Redesigning a minibinder against an AAA family ATPase

The target is an AAA family ATPase from Alteromonas.

Target sequence: MTKRITVLVGPPCSGKSSYLKDFESDFVISSDRIVEILCRQHMLEYHEYFLLPKLHKIRIAHDKIFYKLVQHSKRFQHIVWDLTNLTQESRARIFVHYPGASFTAIQFDTPCGKNEVLKRELLQRNLERSRAQGKYIEESIIKSMVDKYERVNEDEGFSEILKLKVINIANK

Starting binder: QDENQIKVDISKEELKKGSKKTLKKIKKQIKKKLKERKDGKEYYSDSPDGLIIFNIEGNSYLLYGNAVFNLDDDDTDPVID

Here is the predicted structure of the unmutated complex.
């Protein structure tokens, strides 16, 4: 039985959540949902989570929960990895969990050239999302994520790569 | 114990049985206690991406969809699946 793994690739505010609303799958692993519940448990604002050092107890709790969800996912046929997955190294770790599976990358806002246009677009979307949902991310963190954003390459091991661009309908 | 965790009144022995009836009891108690908080936060739903951390007899558990995980040990198998 061949599993299907859908790997979302893109920085925050690239449209991953909107894409998933109508996407059929059996199990979704969402790092952002784990962050939200840990923030509520520890009385943190969403943006404060991303300022925590990597060895902070809350970051470690996130990783432990995430690992449990990864192991549990292996009983399903179509799994979605809903996180940024920005680097080839981070994407390669996914393949190790599902030997023999079929992997599809859905790449949002494919980086092109100097990426300054993408940075500006994501910073604007971040402000809009903060006003609508309260989910703000520090500007320097978004810029760093765009700088780290590596295109998905055909030699990485994906059987299919879809490239999507979210079109913002800005009322100004 | 974390004061923000929802406390569920189910014995650890009943939890180990892992029945669908036990899952329904857990969900019912969680929904009731969230309603009693009246804090306006919505951090649990029956959707596949809904999750919440709750407490049984001093131990922390994660509810995700229809699965319940023990957060206080390294076992990756759910206690309810």
């Amino acid at each position: 039985m061949t599993k299907r793994i859908t790997v979302l690739v893109g920085p925050p505010c690239s449209g991953k959540s909107s894409y998933l609303k109508d996407f059929e799958s059996d199990f979704v692993i969402s790092s952002d949902r784990i962050v939200e519940i840990l923030c509520r448990q520890h009385m943190l604002e969403y943006h404060e989570y991303f300022l925590l050092p990597k060895l902070h107890k809350i970051r470690i709790a996130h990783d432990k929960i995430f690992y449990k969800l990864v192991q549990h996912s292996k009983r399903f046929q179509h799994i979605v990895w809903d996180l940024t997955n920005l680097t080839q190294e981070s994407r390669a770790r996914i393949f190790v969990h599902y030997p023999g599976a079929s992997f599809t990358a859905i790449q949002f806002d494919t980086p092109c050239g100097k990426n300054e246009v993408l940075k500006r677009e994501l910073l604007q979307r971040n402000l809009e999302r903060s006003r609508a949902q309260g989910k703000y991310i520090e500007e320097s963190i978004i810029k760093s994520m765009v700088d780290k954003y590596e295109r998905v390459n055909e030699d990485e091991g994906f059987s299919e790569i879809l490239k999507l661009k979210v079109i913002n309908i800005a009322n100004k | 114990q974390d004061e923000n965790q929802i406390k569920v009144d189910i014995s650890k022995e009943e939890l180990k049985k892992g029945s669908k009836k036990t899952l329904k009891k857990i969900k019912k108690q969680i929904k009731k206690k969230l309603k009693e908080r009246k804090d306006g936060k919505e951090y649990y739903s029956d959707s596949p991406d809904g999750l919440i951390i709750f407490n049984i007899e001093g131990n922390s558990y994660l509810l995700y969809g229809n699965a319940v995980f023990n957060l206080d040990d390294d076992d990756t198998d759910p206690v309810i699946d």

All structures and outcomes here are computed predictions, untested by experiment.

Problem: The starting binder is the first template, meaning the best design so far. What happens on changing its loop residue Gly50 to Leu and strand residue Ile53 to Phe?

Solution: The candidate scores about level with the template, which stays. Phe53 keeps isoleucine's contacts with target Ile37 and Gln41 and adds Leu38 and Ile65, but Leu50 finds no steady partner and binder Asp73 loses its salt bridge to target Lys68. Gains and losses may cancel.

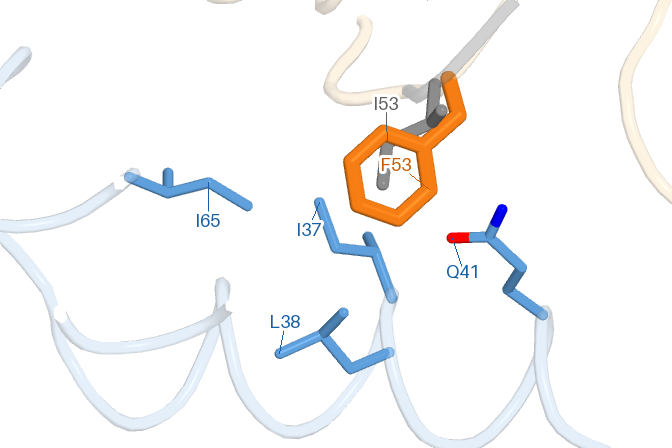
Ile53 to Phe beside target Ile37, Leu38, Gln41 and Ile65, with the old side chain gray, the new orange and target residues blue. Each close-up shows one of several predicted models, with close polar atoms joined by dashes; only those that persist from model to model count as bonds in the text.

Problem: What follows from two binder loop substitutions, Leu71 to Glu and Pro78 to Tyr?

Solution: Predicted affinity falls sharply, and both are discarded. The binder can no longer be placed reliably. Leu71 rests against target Ile65 and Lys68, so a charge may spoil a hydrophobic contact, though Tyr78, replacing a proline that grazes target His72, could also contribute.

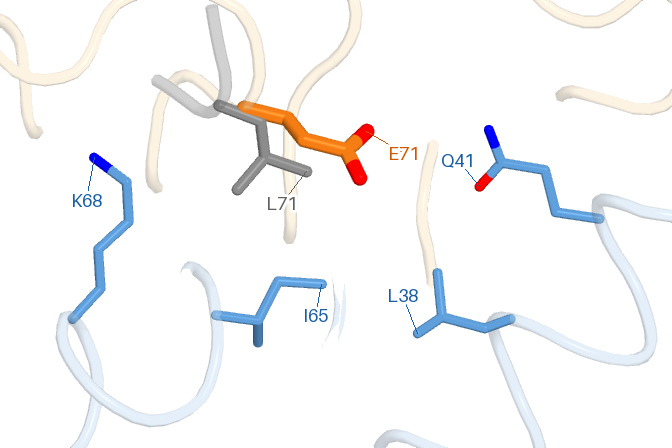
Leu71 to Glu, with target Leu38, Gln41, Ile65 and Lys68.

Problem: How does the binder fare with Ala67 to Arg in its third strand and Asp81 to Arg at its tail?

Solution: It scores below the template. Arg67 meets target His72 as alanine does, but Arg81 replaces a salt bridge to target Arg75 with two neighboring positive charges. Repulsion plausibly explains the loss.

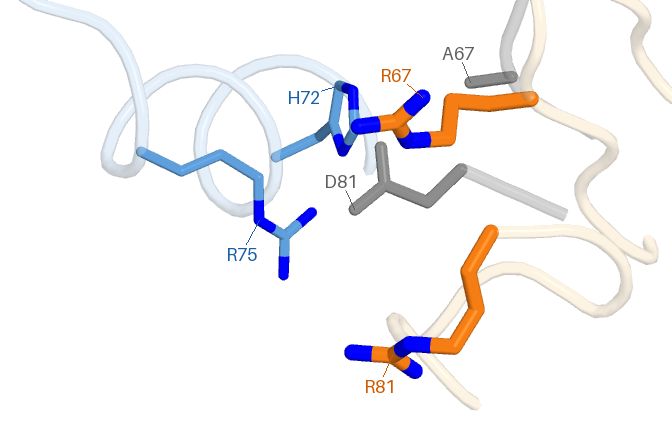
Ala67 to Arg and Asp81 to Arg, with target His72 and Arg75.

Problem: What do Gln5 to Glu and Asp49 to Glu do in the binder's loops?

Solution: Predicted affinity hardly moves, so neither is kept. Position 5 gives up a faint touch on target Gln41, while position 49 trades a backbone hydrogen bond to target Arg33 for packing against it, apparently an even exchange.

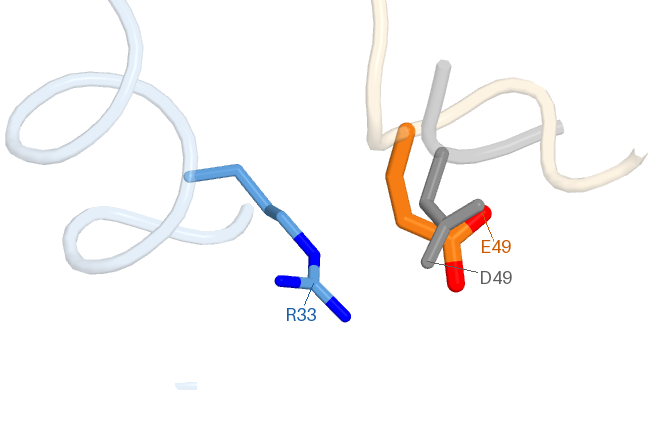
Asp49 to Glu beside target Arg33.

Problem: Suppose the binder's strands receive Ile53 to His and Tyr64 to Trp. What results?

Solution: The pair is predicted to diminish binding greatly. His53 makes a backbone hydrogen bond to target Gln41 but abandons Ile37. Trp64 keeps target Phe27 and Leu69 and adds His72, yet loses tyrosine's hydrogen bond to the Val28 backbone. The binder shifts, gaining contacts elsewhere while its Ala67, Phe69 and Thr76 lose packing. Added polarity at 53 or bulk at 64 could be responsible.

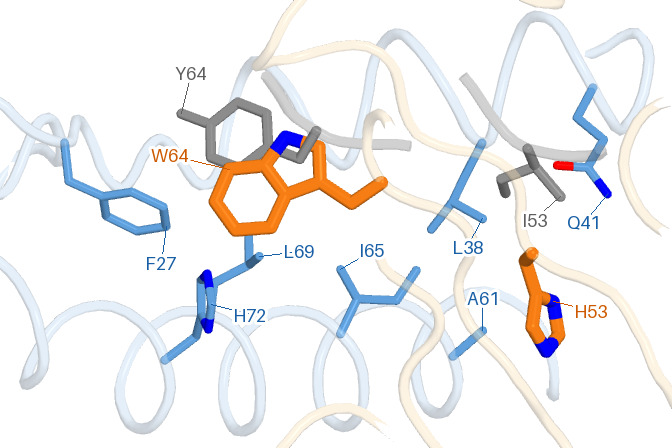
Tyr64 to Trp and Ile53 to His, with target residues including Phe27, Gln41, Leu69 and His72.

Problem: A candidate combines Asp2 to Tyr and Asp73 to Thr in loops with Glu36 to Lys in the binder's second helix. How does it compare?

Solution: It scores above the template and replaces it. Where Asp2 only brushes target Gln41, Tyr2 lies against Leu38 and Ala61, nonpolar partners suited to a ring. Binder position 36 has no steady contact either way, and Thr73 keeps the backbone hydrogen bond to target Lys68 without the salt bridge. The new packing may help, but no substitution is tested alone.

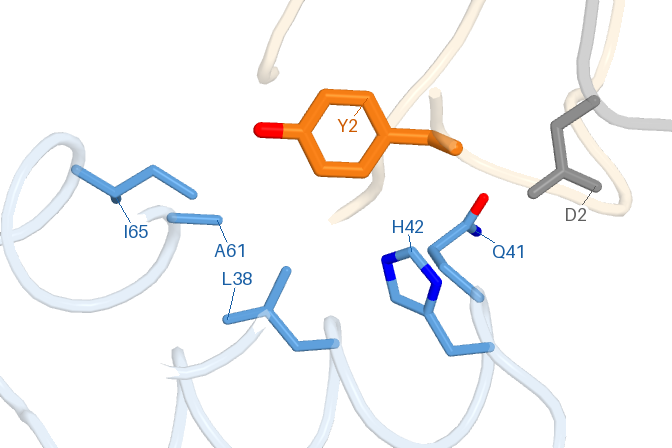
Asp2 to Tyr near target Leu38, Gln41 and Ala61, with the old binder overlaid on the new pose.

Problem: What comes of Tyr43 to Phe in the binder's third helix and Leu51 to Met in its first strand?

Solution: Predicted affinity rises, and both join the template. Phe43 leans on target Arg40 as tyrosine does. Met51 retains target Arg33 and Ile37 and also reaches Ile34. Its longer, flexible chain may fit this largely hydrophobic patch better, although the two effects cannot be separated.

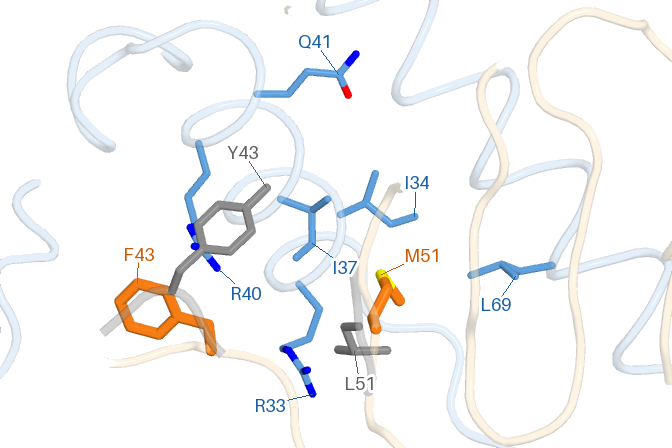
Leu51 to Met and Tyr43 to Phe, with target residues including Arg33, Ile34, Ile37 and Arg40.

Problem: How do Glu3 to Leu and Asn4 to Gln, near the binder's amino terminus, work with Ile53 to Trp?

Solution: This candidate scores below the template. Leu3 gains packing on target Arg40 and Trp53 adds target Leu38, but Gln4 drops asparagine's hydrogen bond to the Arg40 backbone, and binder Leu71 leaves target Lys68. These losses may outweigh the gains.

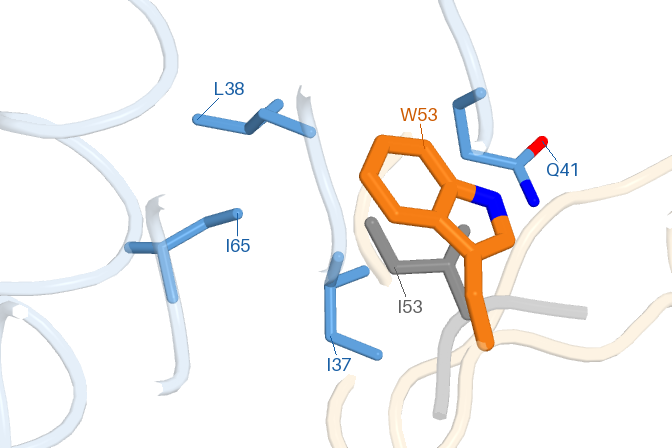
Ile53 to Trp among target Ile37, Leu38, Gln41 and Ile65.

Problem: What if the binder's loops take Leu71 to Phe and Asp81 to Phe?

Solution: Predicted affinity falls steeply. Phe71 holds target Ile65 but not Lys68, and Phe81 forfeits the salt bridge to target Arg75 without finding another partner. Hydrophobic bulk seems a poor replacement for leucine's shape, aspartate's charge or both.

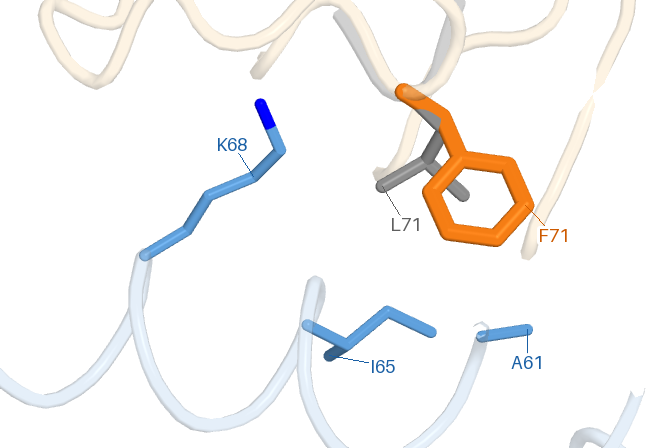
Leu71 to Phe beside target Ala61, Ile65 and Lys68.

Problem: Where does a candidate land with Glu3 to Arg, third-helix Glu42 to Met, and Ala67 to Lys?

Solution: It scores far below the template. Arg3 reaches target His42, and Lys67 meets target Phe27 and hydrogen bonds to His72. However, Met42 has only a backbone hydrogen bond to target Arg40 where glutamate has a salt bridge, and binder Phe69 parts from target Lys68. Either loss may matter.

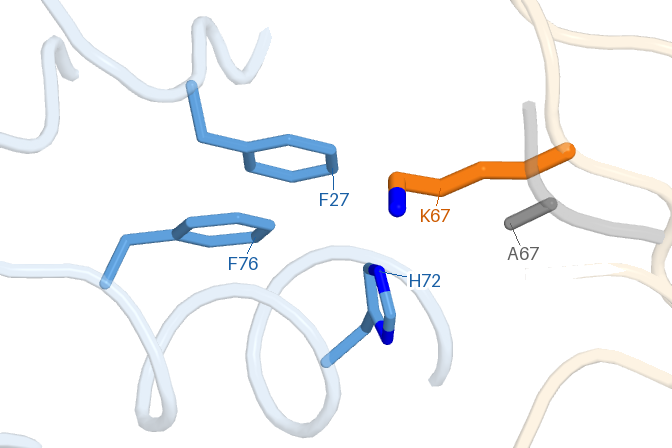
Ala67 to Lys, with target Phe27, His72 and Phe76.

Problem: And what about changing binder Glu42 to Arg and Ala67 to Gly?

Solution: Together they are predicted to diminish binding. Arg42 lies against target Arg40 but cannot form the salt bridge, and Gly67 loses alanine's light touch on target His72. Binder Phe69 and Leu71 also shed contacts, perhaps because glycine loosens the strand leading to them.

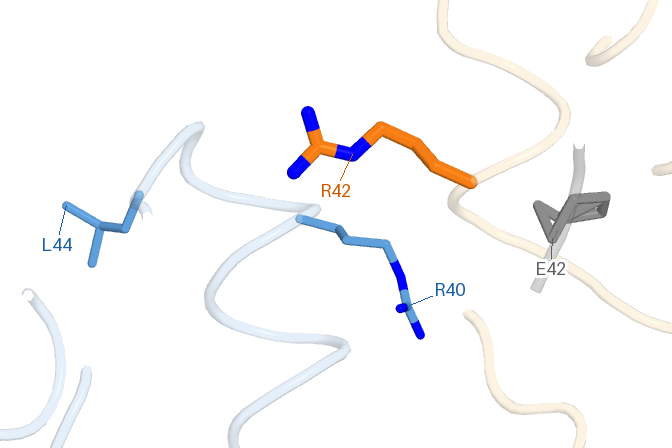
Glu42 to Arg near target Arg40 and Leu44.

Problem: What is the effect of Tyr64 to Phe and Asn70 to Asp in the binder's strands?

Solution: Predicted binding is essentially unchanged, and the template stays. Phe64 still sits against target Phe27 and Leu69 without the hydrogen bond to Val28, while Asp70 preserves the backbone bond to target Lys68. The ring may matter more than the hydroxyl, though new contacts from binder Glu3, including a salt bridge to target Lys57, could mask a cost.

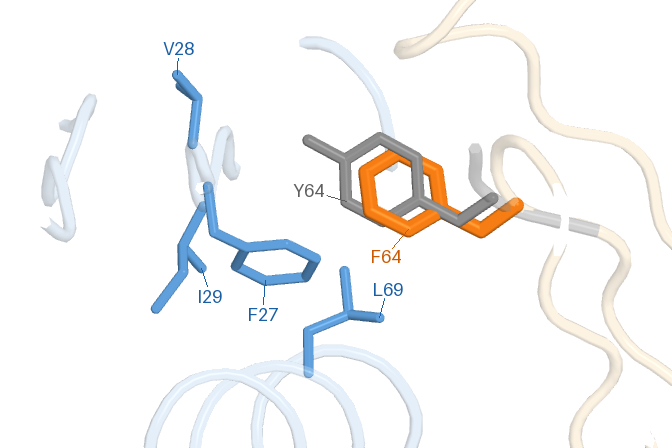
Tyr64 to Phe, with target Phe27, Val28, Ile29 and Leu69.

Problem: How does the binder respond to the strand substitutions Ile52 to Val and Leu62 to Thr?

Solution: Its predicted affinity falls. Position 52 skims target Ile37 either way, and position 62 loses only marginal contact with target Ile65 and Leu69. The contacts explain little; smaller side chains might support the binder's own fold less well.

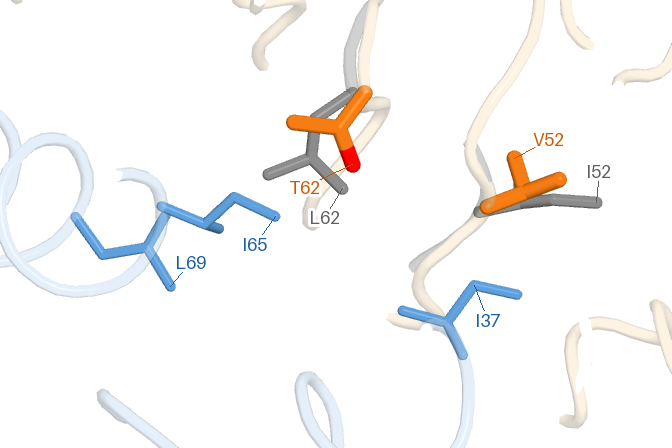
Leu62 to Thr and Ile52 to Val, with target Ile37, Ile65 and Leu69.

Problem: What happens with Phe43 to Leu in the binder's helix, plus Gly50 to Ser and Thr73 to Asp in its loops?

Solution: The candidate roughly ties with the template and is not adopted. Leu43 still contacts target Arg40, Ser50 grazes target Arg33 as glycine does, and Asp73 restores the salt bridge to target Lys68. That bridge appears to add little here.

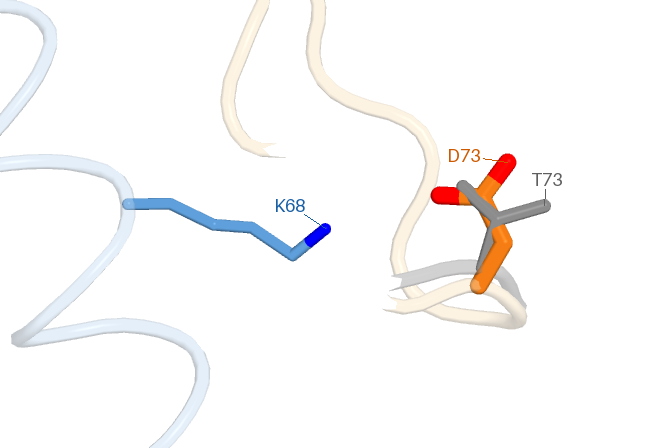
Thr73 to Asp beside target Lys68.

Problem: What do Gly40 to Leu in the binder's third helix and Pro48 to Lys in the following loop bring?

Solution: They are predicted to boost binding, and both are kept. Neither original residue has a steady target contact. Now binder Leu40 packs against target Arg40, Lys48 brushes target Phe23, and binder Phe43 gains packing on target Arg33 and Glu36, plus a backbone hydrogen bond to Arg33. Leucine may steady the helix, or removing proline may let it settle closer.

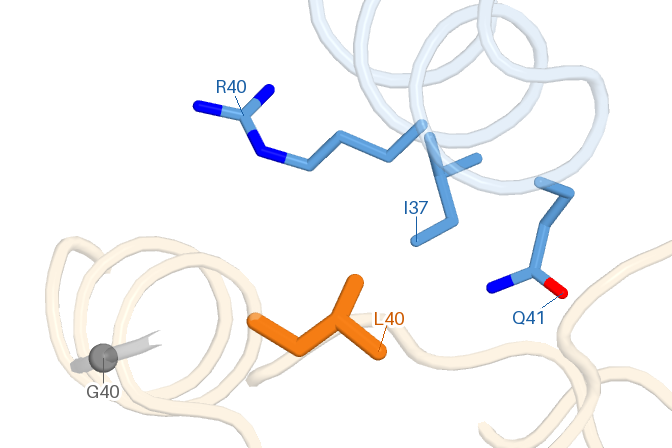
Gly40 to Leu near target Ile37, Arg40 and Gln41, with the old binder overlaid on the new pose.

The best design scores far above the start and has a confidently predicted interface. It carries Asp2 to Tyr, Glu36 to Lys, Gly40 to Leu, Tyr43 to Phe, Pro48 to Lys, Leu51 to Met and Asp73 to Thr.

Final binder: QYENQIKVDISKEELKKGSKKTLKKIKKQIKKKLKKRKDLKEFYSDSKDGMIIFNIEGNSYLLYGNAVFNLDTDDTDPVID

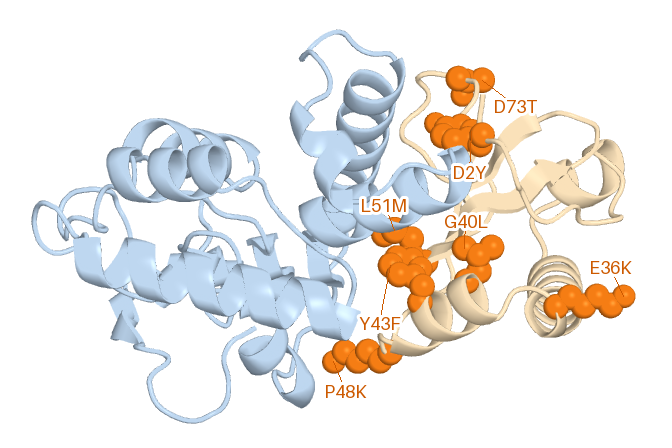
The whole final complex, with the target pale blue, the binder pale orange and side chains that differ from the start as orange spheres.

The predictions favor nonpolar packing along the target's helices: binder Tyr2 on target Leu38 and Ala61, Met51 and Ile53 around target Ile37, and Leu40 and Phe43 against target Arg40. They also favor a tyrosine or phenylalanine ring at binder 64 against target Phe27 and Leu69. Binder Phe69, Leu71 and Thr76 surround target Lys68, which hydrogen bonds to the binder's backbone at 70, 73 and 75, making an acid at 73 optional. Acids are preferred at binder 42 and 81, facing target Arg40 and Arg75.

Because substitutions always come in groups, the cautions are inferences. The predictions lean against removing those two acids, putting glutamate or phenylalanine at binder 71, histidine or tryptophan at 53, or tryptophan at 64, replacing Ala67 with a basic residue or glycine, and shrinking Ile52 and Leu62 together.